Single replacements in an antibody Fv against a DUF4279 domain-containing protein

Target, a DUF4279 domain-containing protein: MNKKTVMAYFSIYGDTFDIEDVTRKLCLQPDEVKIKGCIPDGRKRPSVEASWRLATSDEELHDINAQLDKLINLLEGKERQLKNIKIKYNVNFIFAFVVKIENGEKPGMHFNVDKLDFINKVGAEIDIDLYIYS

Starting Fv, with heavy chain (HC) and light chain (LC) each numbered sequentially: VH: QVQLVQSGAEVKKPGASVKVSCKASGYDVLLYYMHWVRQAPGQGLEWMGRIIPLVNVRKYAPRLQDRVTMTRDTSTSTVYMELSSLRSEDTAVYYCASNYELTSYWGQGTTVTVSS VL: DVVMTQSPLSLPVTLGQPASISCKSSQSLLDSEGDTNLNWFQQRPGQSPRRLIYQVSDRSPGVPDRFSGSGSGTDFTLKISRVEAEDVGVYYCLQSVRGLSLFGQGTRLEIK

Predicted complex (target, then binder):
Amino acid sequence: MNKKTVMAYFSIYGDTFDIEDVTRKLCLQPDEVKIKGCIPDGRKRPSVEASWRLATSDEELHDINAQLDKLINLLEGKERQLKNIKIKYNVNFIFAFVVKIENGEKPGMHFNVDKLDFINKVGAEIDIDLYIYS
Amino acid sequence: QVQLVQSGAEVKKPGASVKVSCKASGYDVLLYYMHWVRQAPGQGLEWMGRIIPLVNVRKYAPRLQDRVTMTRDTSTSTVYMELSSLRSEDTAVYYCASNYELTSYWGQGTTVTVSS
Amino acid sequence: DVVMTQSPLSLPVTLGQPASISCKSSQSLLDSEGDTNLNWFQQRPGQSPRRLIYQVSDRSPGVPDRFSGSGSGTDFTLKISRVEAEDVGVYYCLQSVRGLSLFGQGTRLEIK
Repeated sequence: MNKKTVMAYFSIYGDTFDIEDVTRKLCLQPDEVKIKGCIPDGRKRPSVEASWRLATSDEELHDINAQLDKLINLLEGKERQLKNIKIKYNVNFIFAFVVKIENGEKPGMHFNVDKLDFINKVGAEIDIDLYIYS
Repeated sequence: QVQLVQSGAEVKKPGASVKVSCKASGYDVLLYYMHWVRQAPGQGLEWMGRIIPLVNVRKYAPRLQDRVTMTRDTSTSTVYMELSSLRSEDTAVYYCASNYELTSYWGQGTTVTVSS
Repeated sequence: DVVMTQSPLSLPVTLGQPASISCKSSQSLLDSEGDTNLNWFQQRPGQSPRRLIYQVSDRSPGVPDRFSGSGSGTDFTLKISRVEAEDVGVYYCLQSVRGLSLFGQGTRLEIK
């Protein structure tokens, strides 16, 4: 009856940057990319900036750290490359959470210290988007 | 104006590989996703994967990811799909498709027949 | 794993009558930008597919307004207000999640 779900993504974004070089340096294929001025597949409007993203599946929200762990596990060991990318391209990093709530029940969202340590270590920010449905 | 033109029909033996080309004209294909979709005789559509040619970003259907490779030649606006270790169930029409300016454009299809 | 279920699989319709095709996903298709990447395609006999609807309810250019899409979350519907002879073919929903796409099984629309 009550359903709360979360998907998470890690995004490298900025005005322009070499997406192929980022992919090569991280040895990770992104799930989504955006190219400034182009309409991404499945969108209606041109992108205002470039981005490179890793994403999780949308899953029932029991513990937001579980979704964050999936992203951190992919990025673990790549902190040096991430720092170099940020400097080289002057880009921003974000860990974002898209939370969907059905039937109005408020979730608790708690981030463990070790997750926050990783986020801070790579110089990333956190973003939470809440979608509330009746 | 916008066209996706695919290479011609192929007949292959089991265990071989096939490489299908898709040449785009009338828009900058490099900036848009190129999808590959196949359809076995009498069956529905199966998405195989996609590439973003300019930046060489690829995603493949999990069922096929060990056998499919998508590449591009940026100088000729051409995208390629290669399927290896062919089996009889890979007999299908293979389509390339791209979404440009909110309209889907499809190639004419390439029939690949895998027979012993 | 994400599953797309399309119903009915066969849809005989009297000419001029409405038709309705359902597509259900095993999980929400809402993405990080608040968009829902659910599309509807038509494949006429002997032809390549064409997209009718993108983002649940938006018609592609040149698609007649007798085609409409609706739905949210996991449940989506394609409607044809008045079926015409040219509407014969197979209809597919397509979802896209994390750069992966998945077609429904298809619905064969026939004039009875």

All structures and binding effects below came from computation, and none was measured.

The first candidate, LC Q27->N, left predicted binding about the same. This CDR-L1 glutamine had only grazed target S57, and the shorter asparagine made no lasting contact, so there was probably little to lose. Elsewhere, HC N56 settled against target E20. The starting design remained the incumbent.

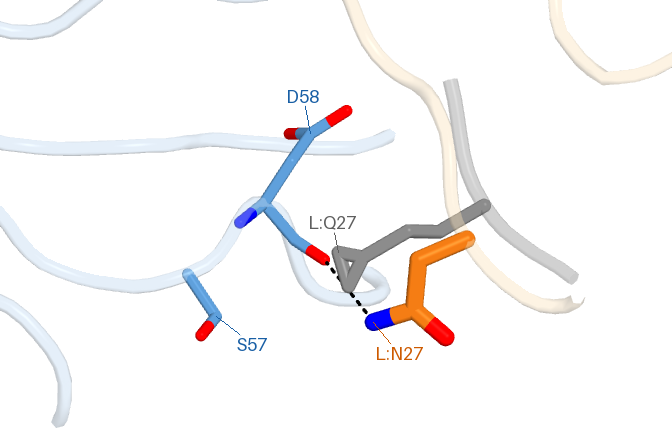
LC Q27->N beside target S57 and D58, with the old side chain gray, the new one orange and target residues blue. Here and below, any dashes link polar atoms that lie close in one sampled model; the discussion ignores those that don't recur across predictions.

With LC L29->V, computed binding went up. Neither side chain at this CDR-L1 position held a contact with the target, so the effect was presumably indirect. HC L31 traded its packing against target C38 for a backbone-to-backbone hydrogen bond with target I39, while HC Y33 met target P40 and HC I52 met target I35. HC V55 lost touch with target I19, as did HC V57 with target P30. The contacts did not reveal how the change reached the other chain. This candidate became the incumbent.

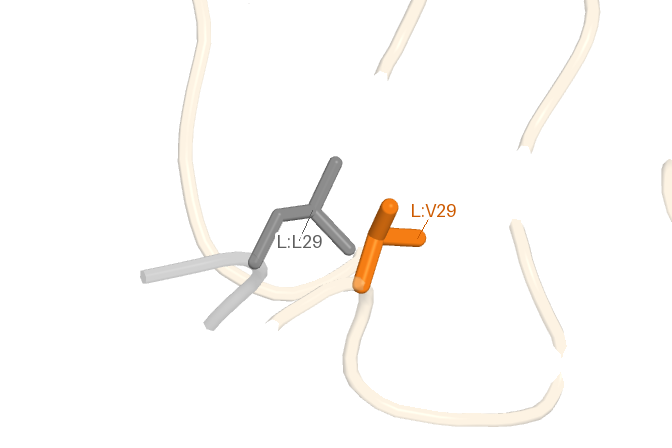
LC L29->V, with no target residue near enough to draw.

HC V55->A, in CDR-H2, was predicted to strengthen binding. Valine had rested against target I35, and alanine kept that hydrophobic contact without adding others. The smaller, unbranched side chain may have fitted more comfortably against the isoleucine. The replacement was carried forward together with LC L29->V.

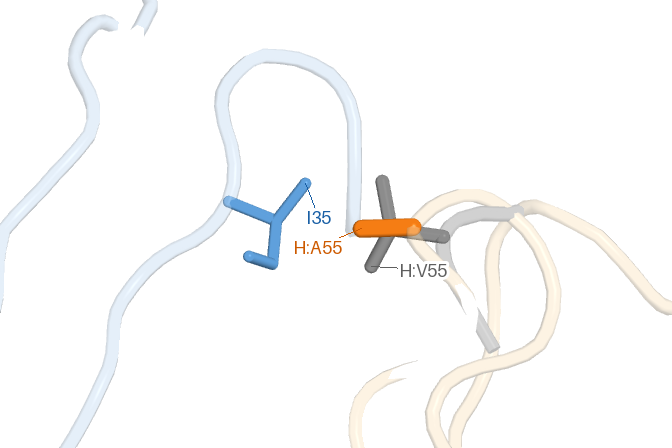
HC V55->A next to target I35.

The modelled interface deteriorated with HC H35->F. The CDR-H1 histidine had formed a hydrogen bond with target D41, whereas phenylalanine, whose ring has no polar atoms, hardly reached it. HC N99 also lost its hydrogen bond to that aspartate and bonded to the backbone of target P40 instead. Depriving the carboxylate of polar partners was the likely cost, and the histidine stayed.

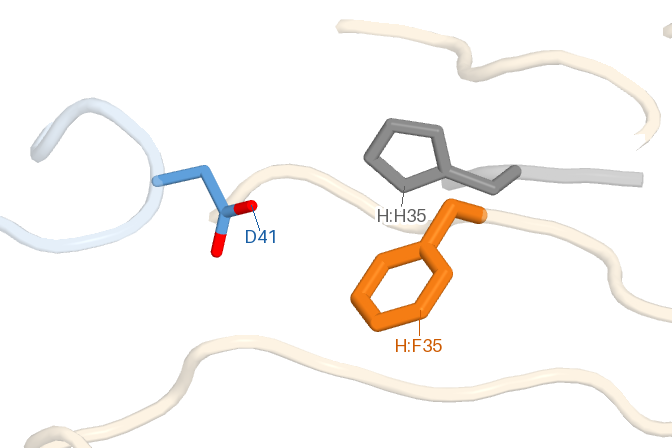
HC H35->F next to target D41.

Computed binding went down for HC K59->D in CDR-H2. Lysine had donated a hydrogen bond to the backbone of target P30. Aspartate, shorter and unable to donate that bond, found no stable partner, and its charge may have been unwelcome near target D31. New CDR-L1 hydrogen bonds to target S57 and D58 did not compensate, so the candidate was dropped.

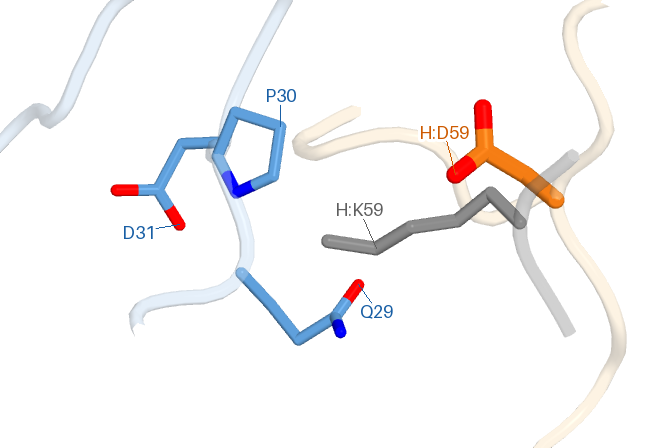
HC K59->D with target Q29, P30 and D31.

HC L31->F made no appreciable difference to predicted binding. Leucine and phenylalanine formed the same main-chain hydrogen bond from CDR-H1 to the backbone of target I39. Such a bond uses no side-chain atoms, which probably explained why the ring was tolerated. The incumbent was kept.

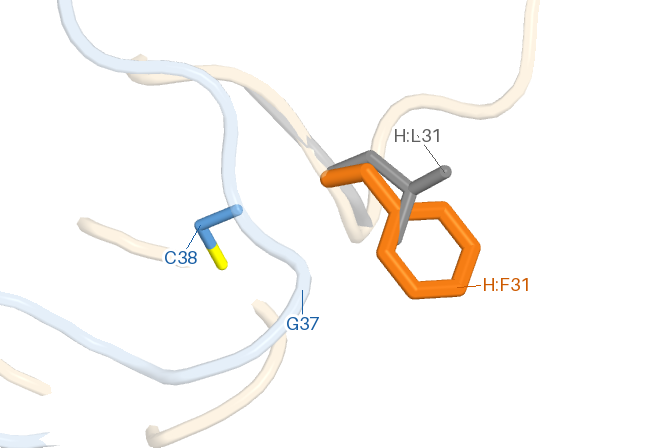
HC L31->F near target G37 and C38.

At the next CDR-H1 position, HC Y32->F left the modelled interface about as good as before. Both rings lay against target I39, suggesting that the contact relied on the aromatic surface and owed little to the hydroxyl. Tyrosine was retained.

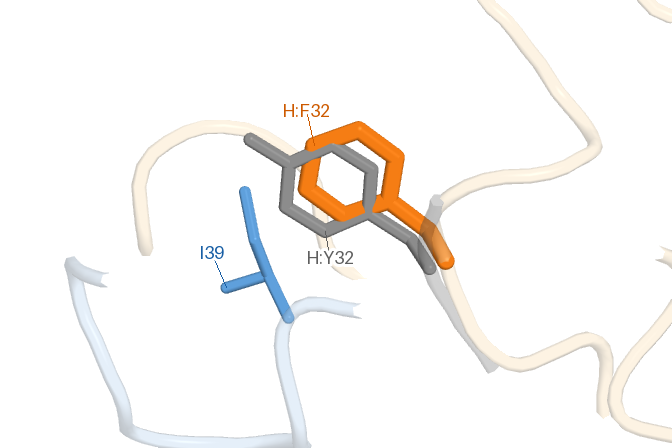
HC Y32->F beside target I39.

Predicted binding was far weaker with HC A55->Y. Alanine had touched only target I35, while tyrosine also reached target I19 and E20. CDR-H1, however, lost its backbone hydrogen bond to target I39 and its packing against target I39 and P40, meeting target I35 and C38 instead. The bulky ring seemed to gain contacts by displacing a better arrangement nearby. That reading fitted the order at this position, alanine ahead of valine and tyrosine far behind alanine. Alanine stayed.

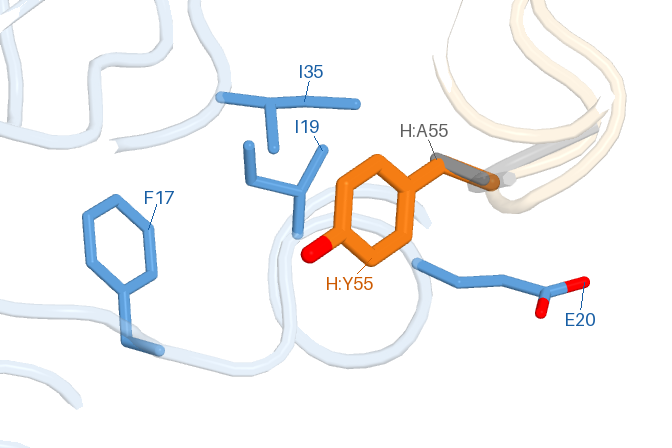
HC A55->Y with target F17, I19, E20 and I35, the old binder laid onto the new pose.

Computed binding held level after HC R58->I. The CDR-H2 arginine had formed a salt bridge with target E20, and isoleucine merely brushed target Q29. The bridge apparently contributed little on balance, as can happen when water competes for both charges. The incumbent did not change.

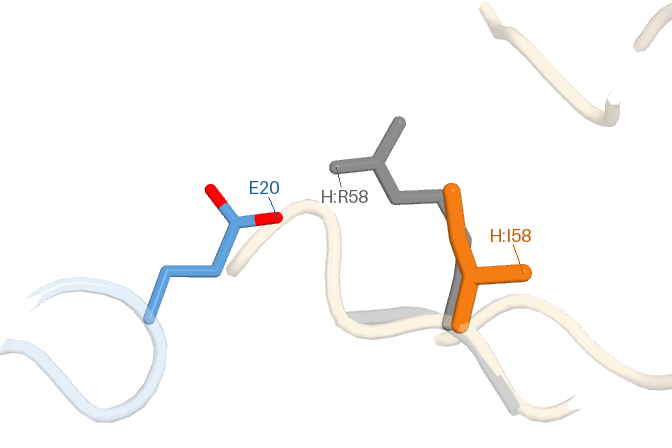
HC R58->I near target E20.

LC D31->E, in CDR-L1, was predicted to leave binding much as it was. In the incumbent, the aspartate made only glancing contact with target M7 and E32. The longer glutamate packed against target E32 but also brought like charges together, and these effects may have cancelled. The replacement was not adopted.

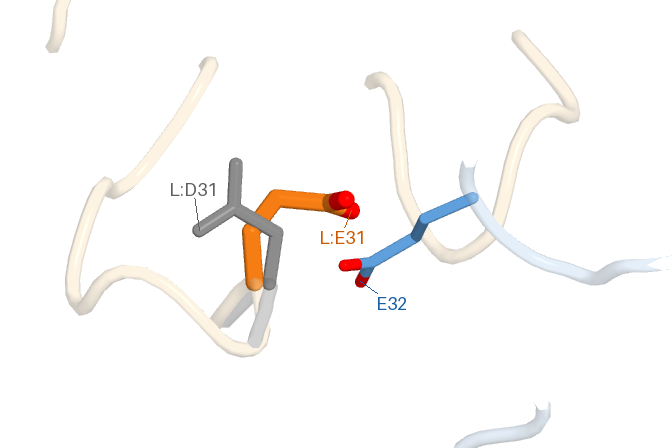
LC D31->E beside target E32.

HC L31->P was predicted to weaken binding. The backbone hydrogen bond to target I39 disappeared and the pose shifted, leaving proline against target I35 and C38. HC Y32 and Y33 came away from target I39 and P40, respectively. Proline lacks an amide hydrogen and restricts backbone angles. Since phenylalanine had been tolerated, a disturbed main chain was a likelier cause than the missing leucine side chain. The incumbent stood.

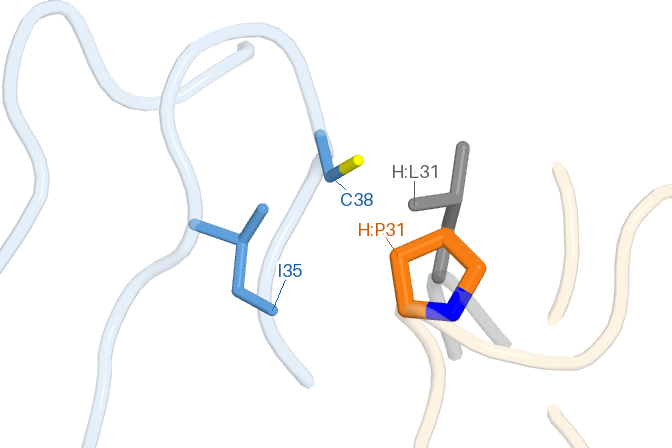
HC L31->P with target I35 and C38, the old binder superimposed on the new pose.

With HC L31->K, predicted binding was essentially unchanged. Lysine preserved the backbone bond to target I39. Aliphatic, aromatic and charged residues had now performed alike here, supporting the inference that the main chain did the work. Leucine was kept.

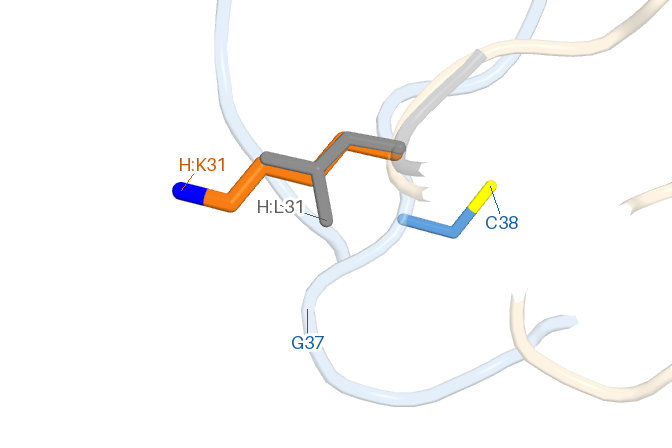
HC L31->K near target G37 and C38.

The modelled interface neither improved nor deteriorated noticeably with HC Y33->H. The CDR-H1 tyrosine had covered target P40 and D41, and the smaller histidine ring kept only the aspartate contact. That appeared to be enough, but the candidate did not displace the incumbent.

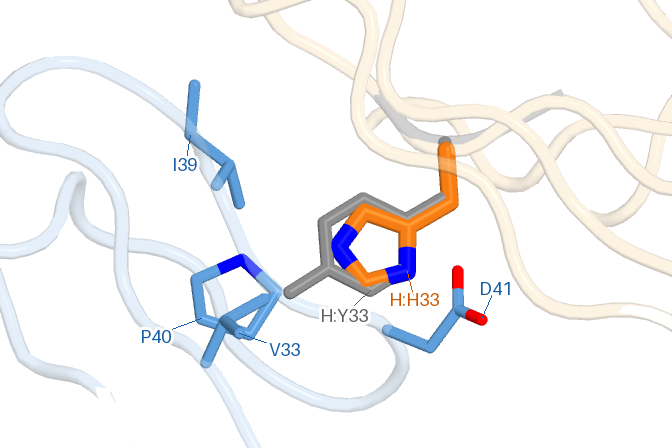
HC Y33->H among target V33, I39, P40 and D41.

For LC R98->H in CDR-L3, computed binding went down. Arginine had stretched across target D31, A55, T56 and S57, whereas histidine reached only target D31 and A55. LC S28 also lost contact with target D58. Because the arginine contacts were packing rather than salt bridges, lost reach was a plausible explanation. Arginine stayed.

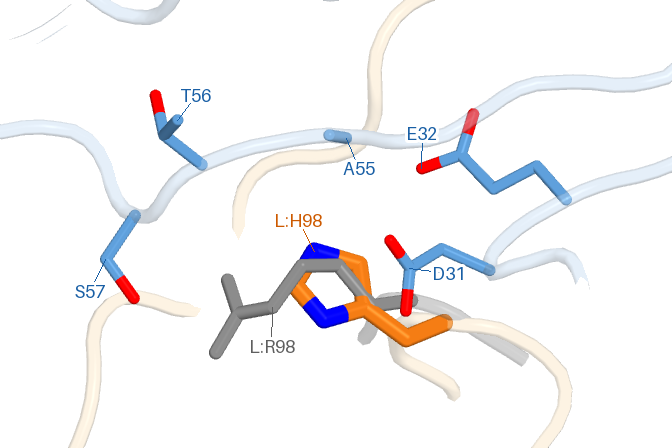
LC R98->H with target D31, E32, A55, T56 and S57.

LC S32->Y gave weaker predicted binding. The CDR-L1 serine had nestled against target M7 and Y9 while hydrogen bonding to target E32 and R53. Tyrosine touched the same residues but made none of those bonds, probably because its hydroxyl sat too far from the backbone. LC E33 gained a salt bridge with target R43, but HC L102 lost contact with that arginine and LC Q55 lost its bond to the target G42 backbone. The candidate was set aside.

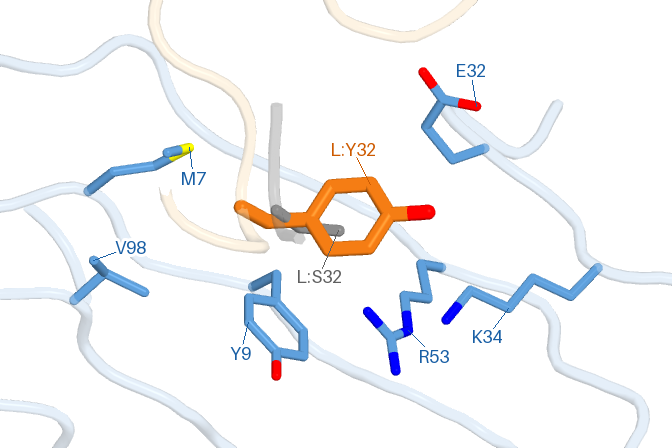
LC S32->Y among target M7, Y9, E32, K34, R53 and V98.

Computed binding stayed about level with HC L30->F. The CDR-H1 leucine had only skimmed target C38, and phenylalanine held no contact, suggesting a peripheral position. New packing of HC Y33 against target C38 and HC L54 against target I35 brought no clear benefit. The incumbent was retained.

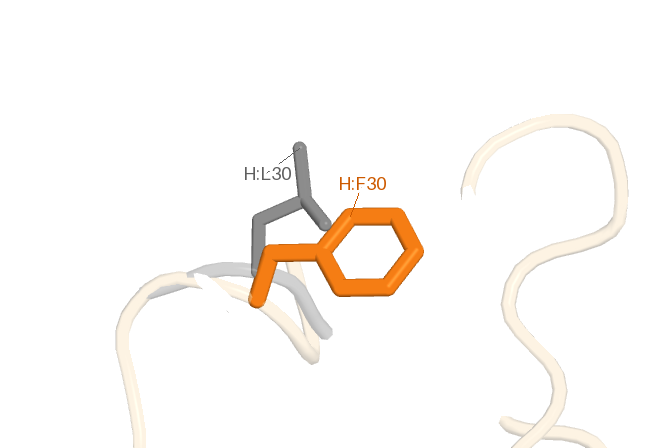
HC L30->F, with no target residue close enough to show.

The modelled interface deteriorated sharply with HC I52->P. The CDR-H2 isoleucine had sat against target I35 and C38, while proline left both and scarcely met target V33. Despite some new contacts nearby, losses extended to HC L102 at target G42 and to LC S32, which gave up its packing against target M7 and its backbone bond to target E32. Lost hydrophobic surface and an altered loop backbone could both have contributed. Isoleucine was kept.

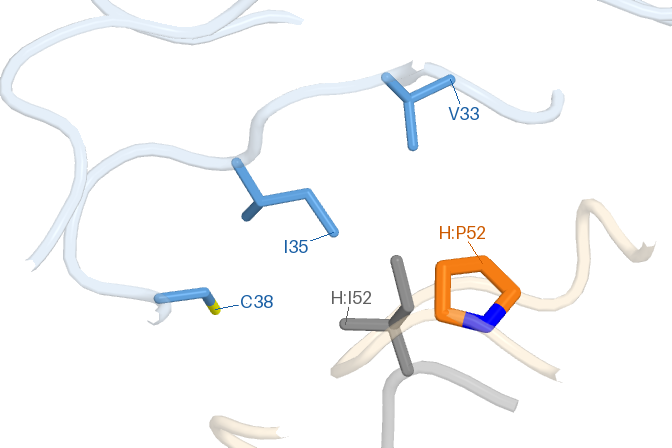
HC I52->P with target V33, I35 and C38.

The best design overall was LC L29->V + HC V55->A, with far stronger predicted binding than the start and a confidently modelled interface.

Final Fv: VH: QVQLVQSGAEVKKPGASVKVSCKASGYDVLLYYMHWVRQAPGQGLEWMGRIIPLANVRKYAPRLQDRVTMTRDTSTSTVYMELSSLRSEDTAVYYCASNYELTSYWGQGTTVTVSS VL: DVVMTQSPLSLPVTLGQPASISCKSSQSVLDSEGDTNLNWFQQRPGQSPRRLIYQVSDRSPGVPDRFSGSGSGTDFTLKISRVEAEDVGVYYCLQSVRGLSLFGQGTRLEIK

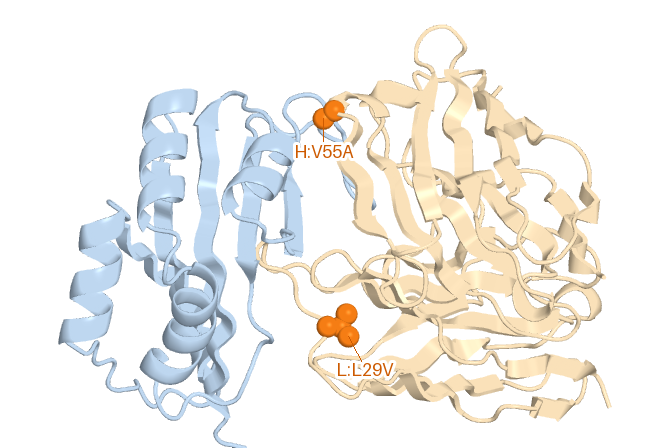
The whole final complex, with the target pale blue, the binder pale orange and side chains differing from the start as orange spheres.

Against this target, the predictions favored compact hydrophobic packing around target I35 and C38, with isoleucine at HC 52 and a small alanine at HC 55. They also favored well-placed polar groups: histidine at HC 35 for target D41, supported by HC N99; a long donor at HC 59 for the target P30 backbone; and a small hydroxyl side chain at LC 32 for target E32 and R53. LC 98 did better with the reach of arginine, and LC 29 with valine, apparently indirectly. Salt bridges from LC E33 to target K34 and R53, and from LC D35 to target R43, were present but never tested by replacement.

HC 31 seemed to need mainly a backbone able to bond with target I39, and the replacements tried at HC 30, 32, 33 and 58 and LC 27 and 31 were tolerated without gain. The predictions disfavored proline at HC 31 or 52, bulky tyrosine at HC 55 or LC 32, a nonpolar ring at HC 35 and an acidic side chain at HC 59, even when new contacts appeared in exchange.